Minibinder design against Actinobacillus pleuropneumoniae RNA pyrophosphohydrolase

The target is the Nudix hydrolase domain of RNA pyrophosphohydrolase from Actinobacillus pleuropneumoniae serotype 7. The site spans strands, loops and a helical stretch, mixing aromatic and aliphatic side chains with lysines and arginines.

Target sequence: GYRPNVGIVICNKAGQVLWAKRFGQNSWQFPQGGINEGENIETAMYRELYEEVGLTKKDVRLLWASKYWLKYKLPKRLVRSDGSQPVCIGQKQRWFLLQLLSDENLIDLKTTKSPEFDGWRWVSFWYPVRQVVSFKRDVYRKVMK

Starting binder, 79 residues: SEEVEKEAAEVKKELEEAEKKGYISPKTLYKLAIRLLKGRNPEEAEELAEDLKEVEKHPEPFEGPVGPIAEMIEYLASQ

The predicted pose of the binder on its target:
């Protein structure tokens, strides 16, 4: 099956979005995390917001929330097919768009003992899309040489 | 402005239909974003159109942050 997940896009009043660096890796992403069994989806979103970014419900305004699950399949090499149940073939995600109301100095990546991120920055609205395209283009060029 | 609002409504509807299927290809997402931006930010629309040409050169699916971009487009279309 698909593992349930929430994702968070945080924007500021200048129309930029928060882009976060995974701890100890040269890899950037939006905040995101798993939904616990029996946990309400919105509750999971605010829990991940606090755990990963250090912000609480009063620090943000909910602008938009997806109405449908979007499924994302794992690469085949990561799917276990040894007969174990349940088999995880991917993730299903719900996304939330939030506007930061509080001072960005309240962003705190070290709210837990095991931080997910070790850096963050504001980027333009379309920057994350462009980064993925550039990365994939570079991989193809190296393969084709 | 009336043309801009009509285009936004069409983009929103098409995006919602794709979301109901549980999958949105990056190519579709780029096309919807370009349509939305033409009347709002033509320079950004042109930049995305150039990016789309690069996406179309590759036979394998582009696997970017489709979910967050889809919701961002839907939000903008609702403004």
């Amino acid at each position: 099956g698909y593992r349930p997940n929430v994702g968070i896009v945080i924007c500021n009043k200048a129309g930029q979005v928060l882009w976060a660096k995974r701890f100890g890796q040269n890899s950037w992403q939006f905040p995101q995390g798993g939904i616990n069994e029996g946990e309400n989806i919105e509750t999971a979103m605010y829990r991940e917001l606090y755990e990963e970014v250090g912000l609480t419900k009063k620090d943000v305004r909910l602008l938009w929330a997806s109405k449908y699950w979007l499924k994302y399949k794992l690469p085949k090499r990561l799917v276990r097919s040894d007969g174990s149940q349940p088999v995880c073939i991917g993730q299903k995600q719900r996304w939330f768009l939030l506007q930061l109301l509080s001072d960005e100095n309240l962003i705190d990546l070290k709210t837990t003992k095991s931080p997910e991120f070790d850096g963050w920055r504001w980027v333009s609205f379309w920057y994350p899309v462009r980064q993925v395209v550039s990365f994939k283009r570079d991989v193809y060029r190296k393969v084709m040489k | 402005s009336e043309e801009v609002e009509k285009e936004a409504a069409e983009v929103k509807k098409e995006l919602e239909e794709a979301e109901k299927k549980g999958y949105i290809s990056p190519k579709t997402l780029y096309k919807l974003a370009i349509r939305l931006l033409k009347g709002r930010n033509p320079e950004e629309a042109e930049e995305l159109a150039e990016d789309l040409k690069e996406v179309e050169k590759h036979p394998e699916p582009f696997e970017g942050p489709v979910g967050p971009i889809a919701e961002m487009i839907e939000y903008l279309a609702s403004q």

At the start, binder helix 4 lies against target residues including W64, W95 and F125, while acidic residues on helix 3 pair with target R130. All structures and outcomes here are computed, and none has been checked by experiment. Every mutation is in the binder, and each mutant is compared with the parent sequence, meaning the best design so far.

M72L changes a helix 4 methionine that rests against target V9 and F125. The result is a predicted loss. The mutant cannot be placed reliably on the target, but branched leucine may fit this surface less well than flexible methionine.

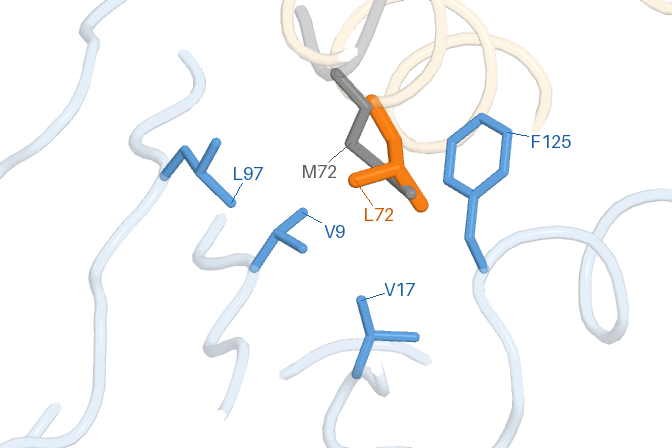
M72L is shown near target V9, V17, L97 and F125, with the old side chain gray, the new one orange and target residues blue. Each close-up shows one of several predicted models, with close polar atoms joined by dashes; the text follows the consensus of the predictions, so the two can differ.

I73V shortens the neighboring isoleucine, which touches target W126. A predicted loss follows, with no dependable model of the complex. The missing methyl group may help cover the tryptophan or support the binder's own core.

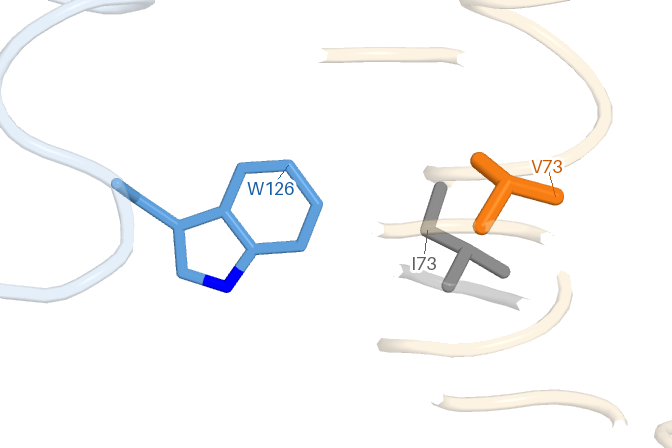
I73V is shown beside target W126.

P61A replaces a helix 4 proline that has no consistent target contact. It gives a predicted gain and joins the parent sequence. Alanine makes no lasting contact either, although binder E19 now meets target Y68. The benefit may be indirect, perhaps through a less constrained backbone.

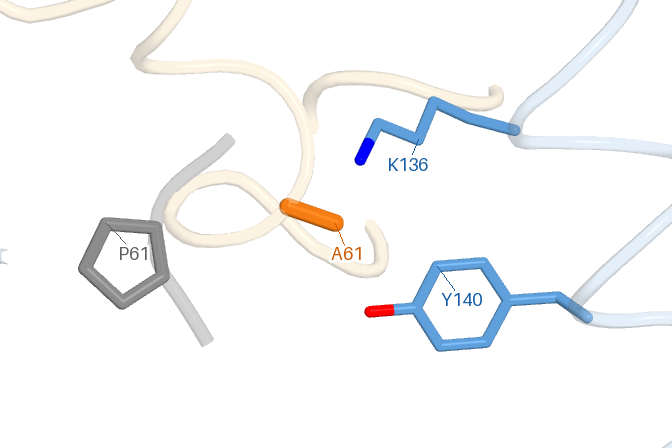
P61A is shown near target K136 and Y140, with the old binder superimposed on the new pose.

H58E puts an acid in place of a loop histidine that has no regular partner on the target. The predicted loss is large, and the binding mode becomes uncertain. The contacts do not explain this result.

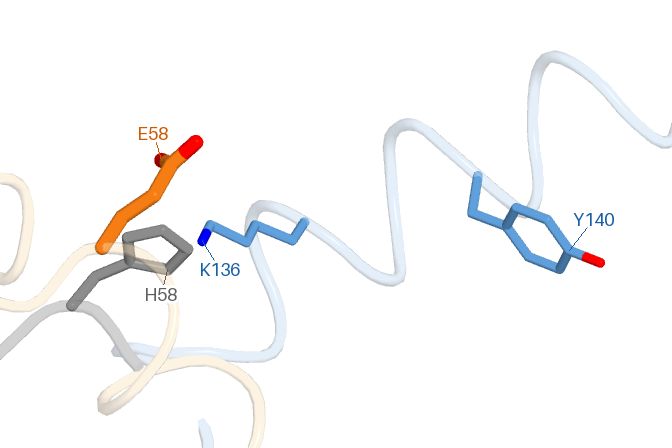
H58E is shown with target K136 and Y140.

P68M replaces the helix 4 proline lying against target F30 and W95. The mutant shows a predicted loss. Methionine keeps both partners and adds target V129, while contacts shift elsewhere and binder E19 leaves target Y68. Compact, rigid proline may seat the helix better.

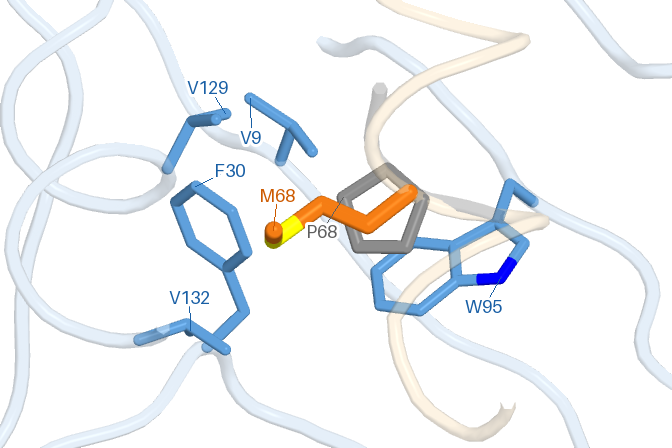
P68M is shown among target V9, F30, W95, V129 and V132.

D51M removes a helix 3 aspartate that touches target V133 in the parent sequence. This brings a large predicted loss and leaves no trustworthy pose. Target R130 and R137 are nearby, so the negative charge may matter more than the valine contact suggests.

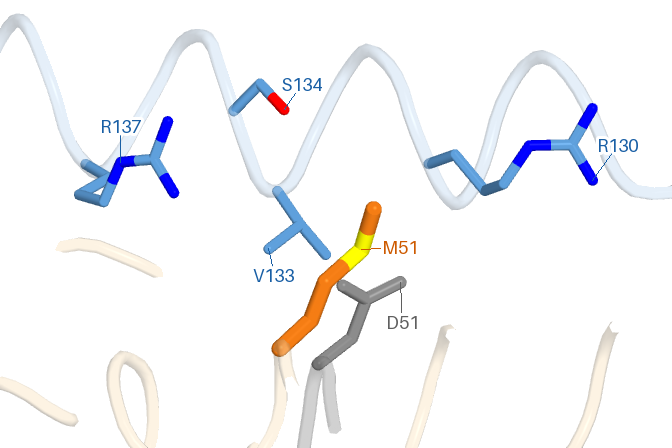
D51M is shown with target R130, V133, S134 and R137.

Y23E changes a loop tyrosine that only grazes target K71. The outcome is a large predicted loss, and the complex cannot be modelled with confidence. So light a contact explains little, but the ring may support the loop where binder G22 makes a backbone hydrogen bond with target K71.

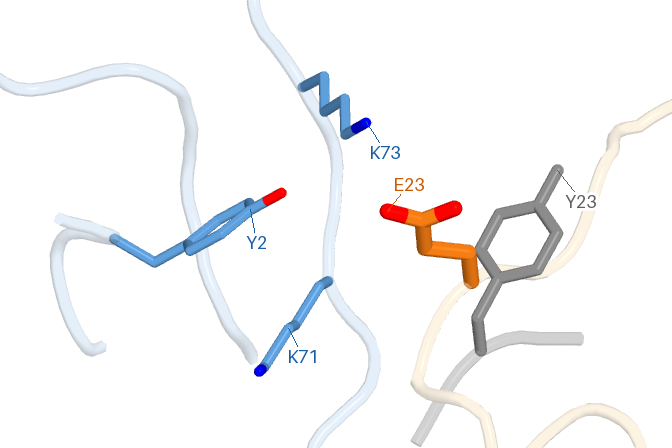
Y23E is shown near target Y2, K71 and K73.

E71M replaces a helix 4 glutamate that sits against target W64 and W95. It produces a large predicted gain and is carried forward with P61A. Methionine contacts target V9, W95, F96 and L97, and binder M72 also reaches target L97. These strand residues form a nonpolar patch, which probably suits methionine better than a carboxylate that must shed water to approach it.

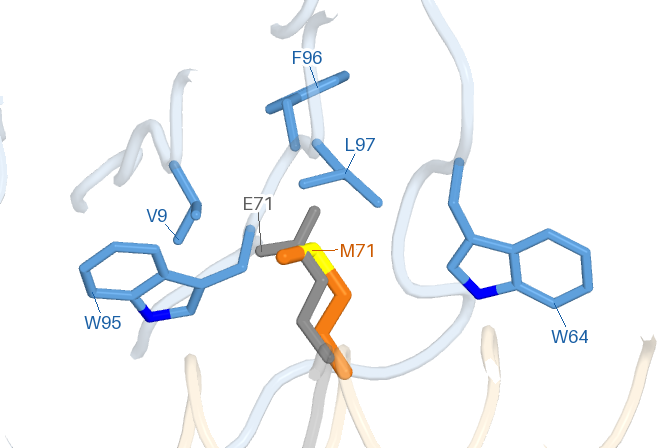
E71M is shown among target V9, W64, W95, F96 and L97.

P65L changes a helix 4 proline in glancing contact with target Y72 and Q93. A predicted gain adds it to the parent sequence. Leucine settles against target P128 and V129, and binder F62 picks up target V129 and V133, although binder I69 loses target V129. Better coverage of this nonpolar helical surface is a likely reason.

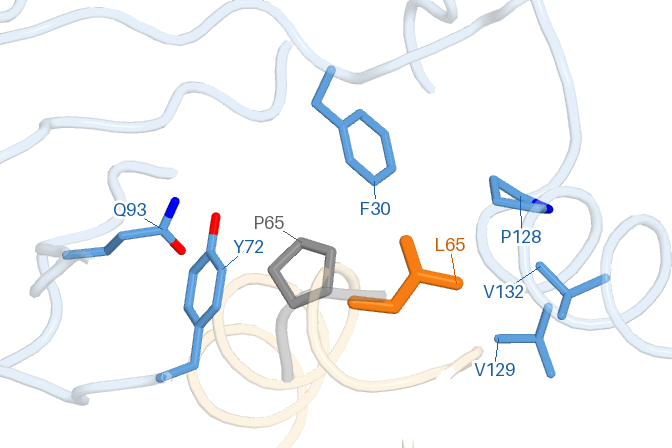
P65L is shown with target F30, Y72, Q93, P128, V129 and V132.

M71V shortens the methionine now touching target V9, S66, W95, F96 and L97. The prediction is essentially unchanged, and methionine stays. Valine contacts target W64, W95 and F96, suggesting that nonpolar character matters more here than length.

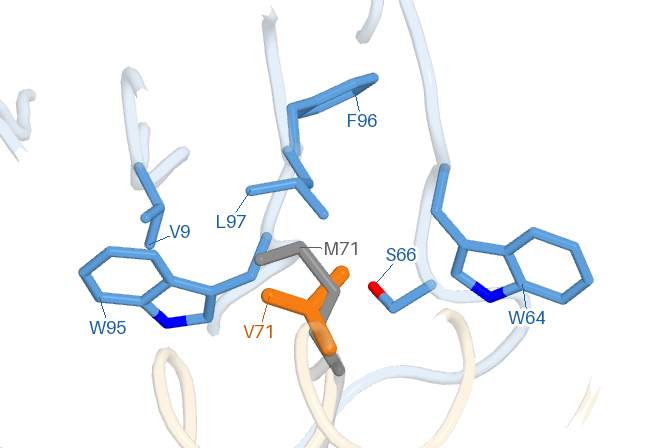
M71V is shown among target V9, W64, S66, W95, F96 and L97.

E54L replaces a helix 3 glutamate that lies against target V133 and R137 and forms a salt bridge with the latter. There is no clear predicted gain or loss, so glutamate is kept. Leucine touches the same residues, and binder D51 forms a salt bridge with target R137, which may compensate.

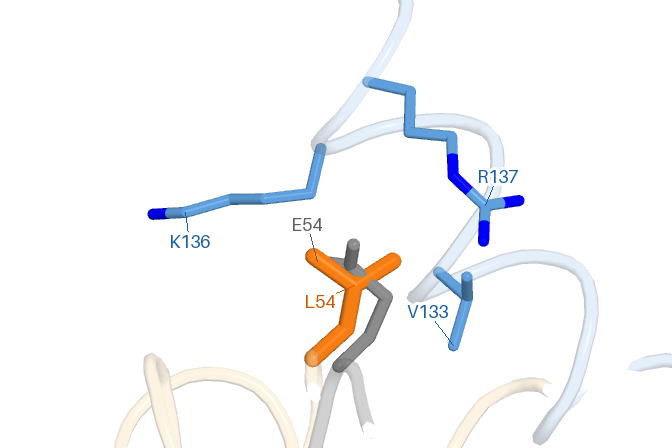
E54L is shown beside target V133, K136 and R137.

E74Y changes a helix 4 glutamate that leans on target W64 and hydrogen bonds to it. A large predicted loss results. Tyrosine still touches the tryptophan but lacks the hydrogen bond, and binder E16 and Y30 lose target Y68 and V129, respectively. The bulky ring may shift how the whole binder sits.

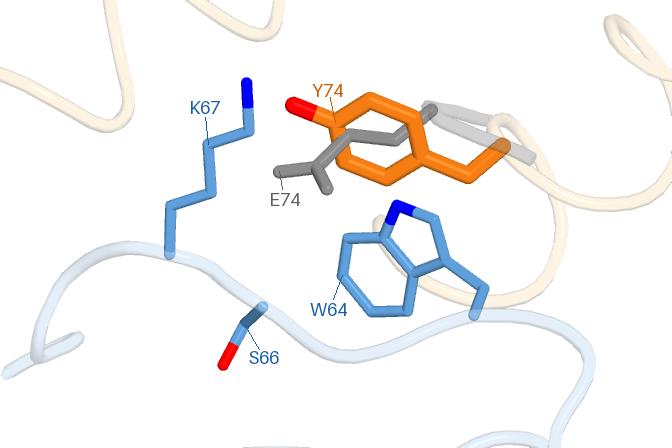
E74Y is shown with target W64, S66 and K67.

E74N puts a small amide in place of the same glutamate at target W64. The mutant is predicted to be about level with the parent sequence and is not adopted. Asparagine also keeps the contact without the hydrogen bond. Neither that bond nor the charge appears essential, which points to bulk as tyrosine's problem.

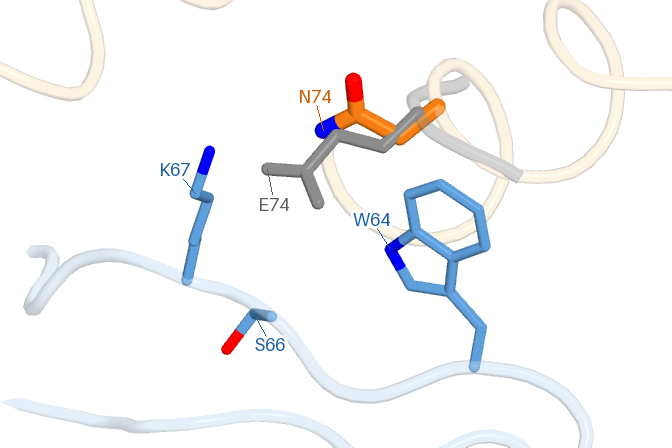
E74N is shown with target W64, S66 and K67.

S78W enlarges a serine at the end of helix 4 that also touches target W64. Predicted binding holds steady, and serine remains. Tryptophan contacts target W64 and K67, but this position may be too peripheral for the extra surface to help.

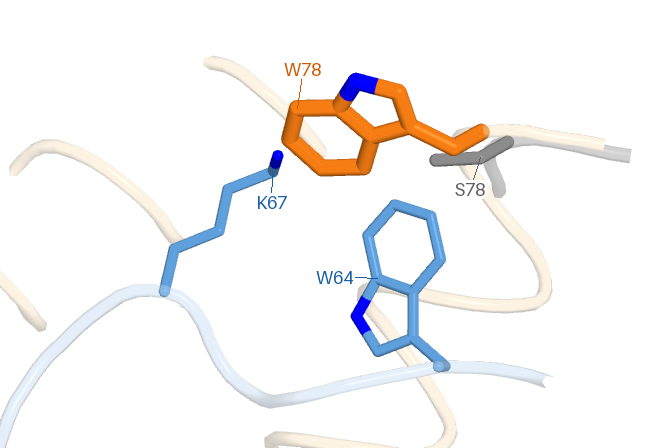
S78W is shown beside target W64 and K67.

M71E restores glutamate where methionine meets target V9, S66, W95, F96 and L97. The change is a predicted loss. Glutamate hydrogen bonds to target W64 and keeps target S66 and W95, but gives up the other partners. This supports a preference for a nonpolar side chain, even with binder L65 present.

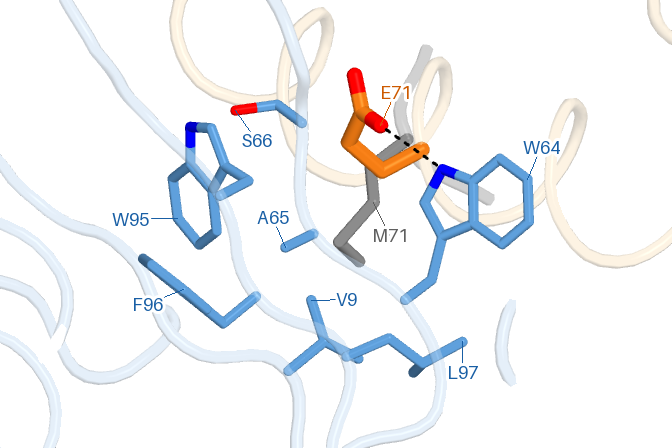
M71E is shown among target V9, W64, A65, S66, W95, F96 and L97.

Y23P replaces the loop tyrosine, which now brushes target L70 and K71. It comes out as a predicted loss. Proline touches target Y2, K71 and K73, and the backbone hydrogen bond to target K71 moves from binder G22 to I24. Together with Y23E, this suggests that tyrosine helps maintain a favorable loop shape.

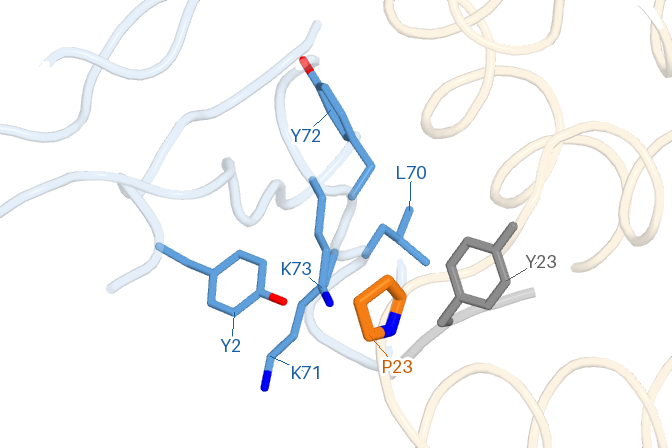
Y23P is shown near target Y2, L70, K71, Y72 and K73.

L48W enlarges a helix 3 leucine resting on target W126. The mutant registers a predicted loss. The new ring keeps that contact, but binder A33 loses target W126 and binder E16 loses target Y68. The added bulk probably crowds the side chains around the target tryptophan.

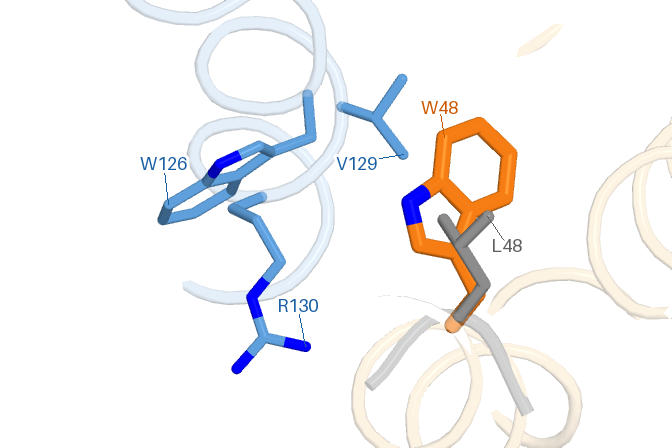
L48W is shown with target W126, V129 and R130.

The best design overall is P61A+P65L+E71M, a large predicted gain over the start with a confidently modelled interface.

Final sequence: SEEVEKEAAEVKKELEEAEKKGYISPKTLYKLAIRLLKGRNPEEAEELAEDLKEVEKHPEAFEGLVGPIAMMIEYLASQ

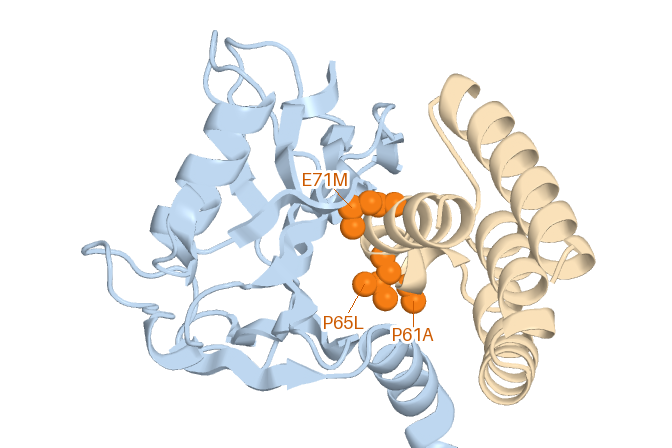
The final complex is shown with the target pale blue, the binder pale orange and the P61A+P65L+E71M side chains as orange spheres.

The predictions favor a nonpolar face on binder helix 4. It offers methionine or valine at position 71 to the patch around target W95 and F96, leucine at 65 to target P128 and V129, and proline at 68 to target F30 and W95. Binder M72 and I73 fare better than the similar residues tried, and alanine is preferred to proline at 61. Binder F62 and Y75 add aromatic contacts, though neither is tested by mutation.

Around that face, the models favor leucine at binder position 48 against target W126, aspartate at 51 near the target's arginines, and the binder's loop residues Y23 and H58. Binder positions 54, 74 and 78 tolerate leucine, asparagine and tryptophan, respectively, without predicted benefit. The predictions argue against glutamate at binder positions 23, 58 and 71, proline at 23, methionine at 51 or 68, and large aromatic rings at 48 or 74.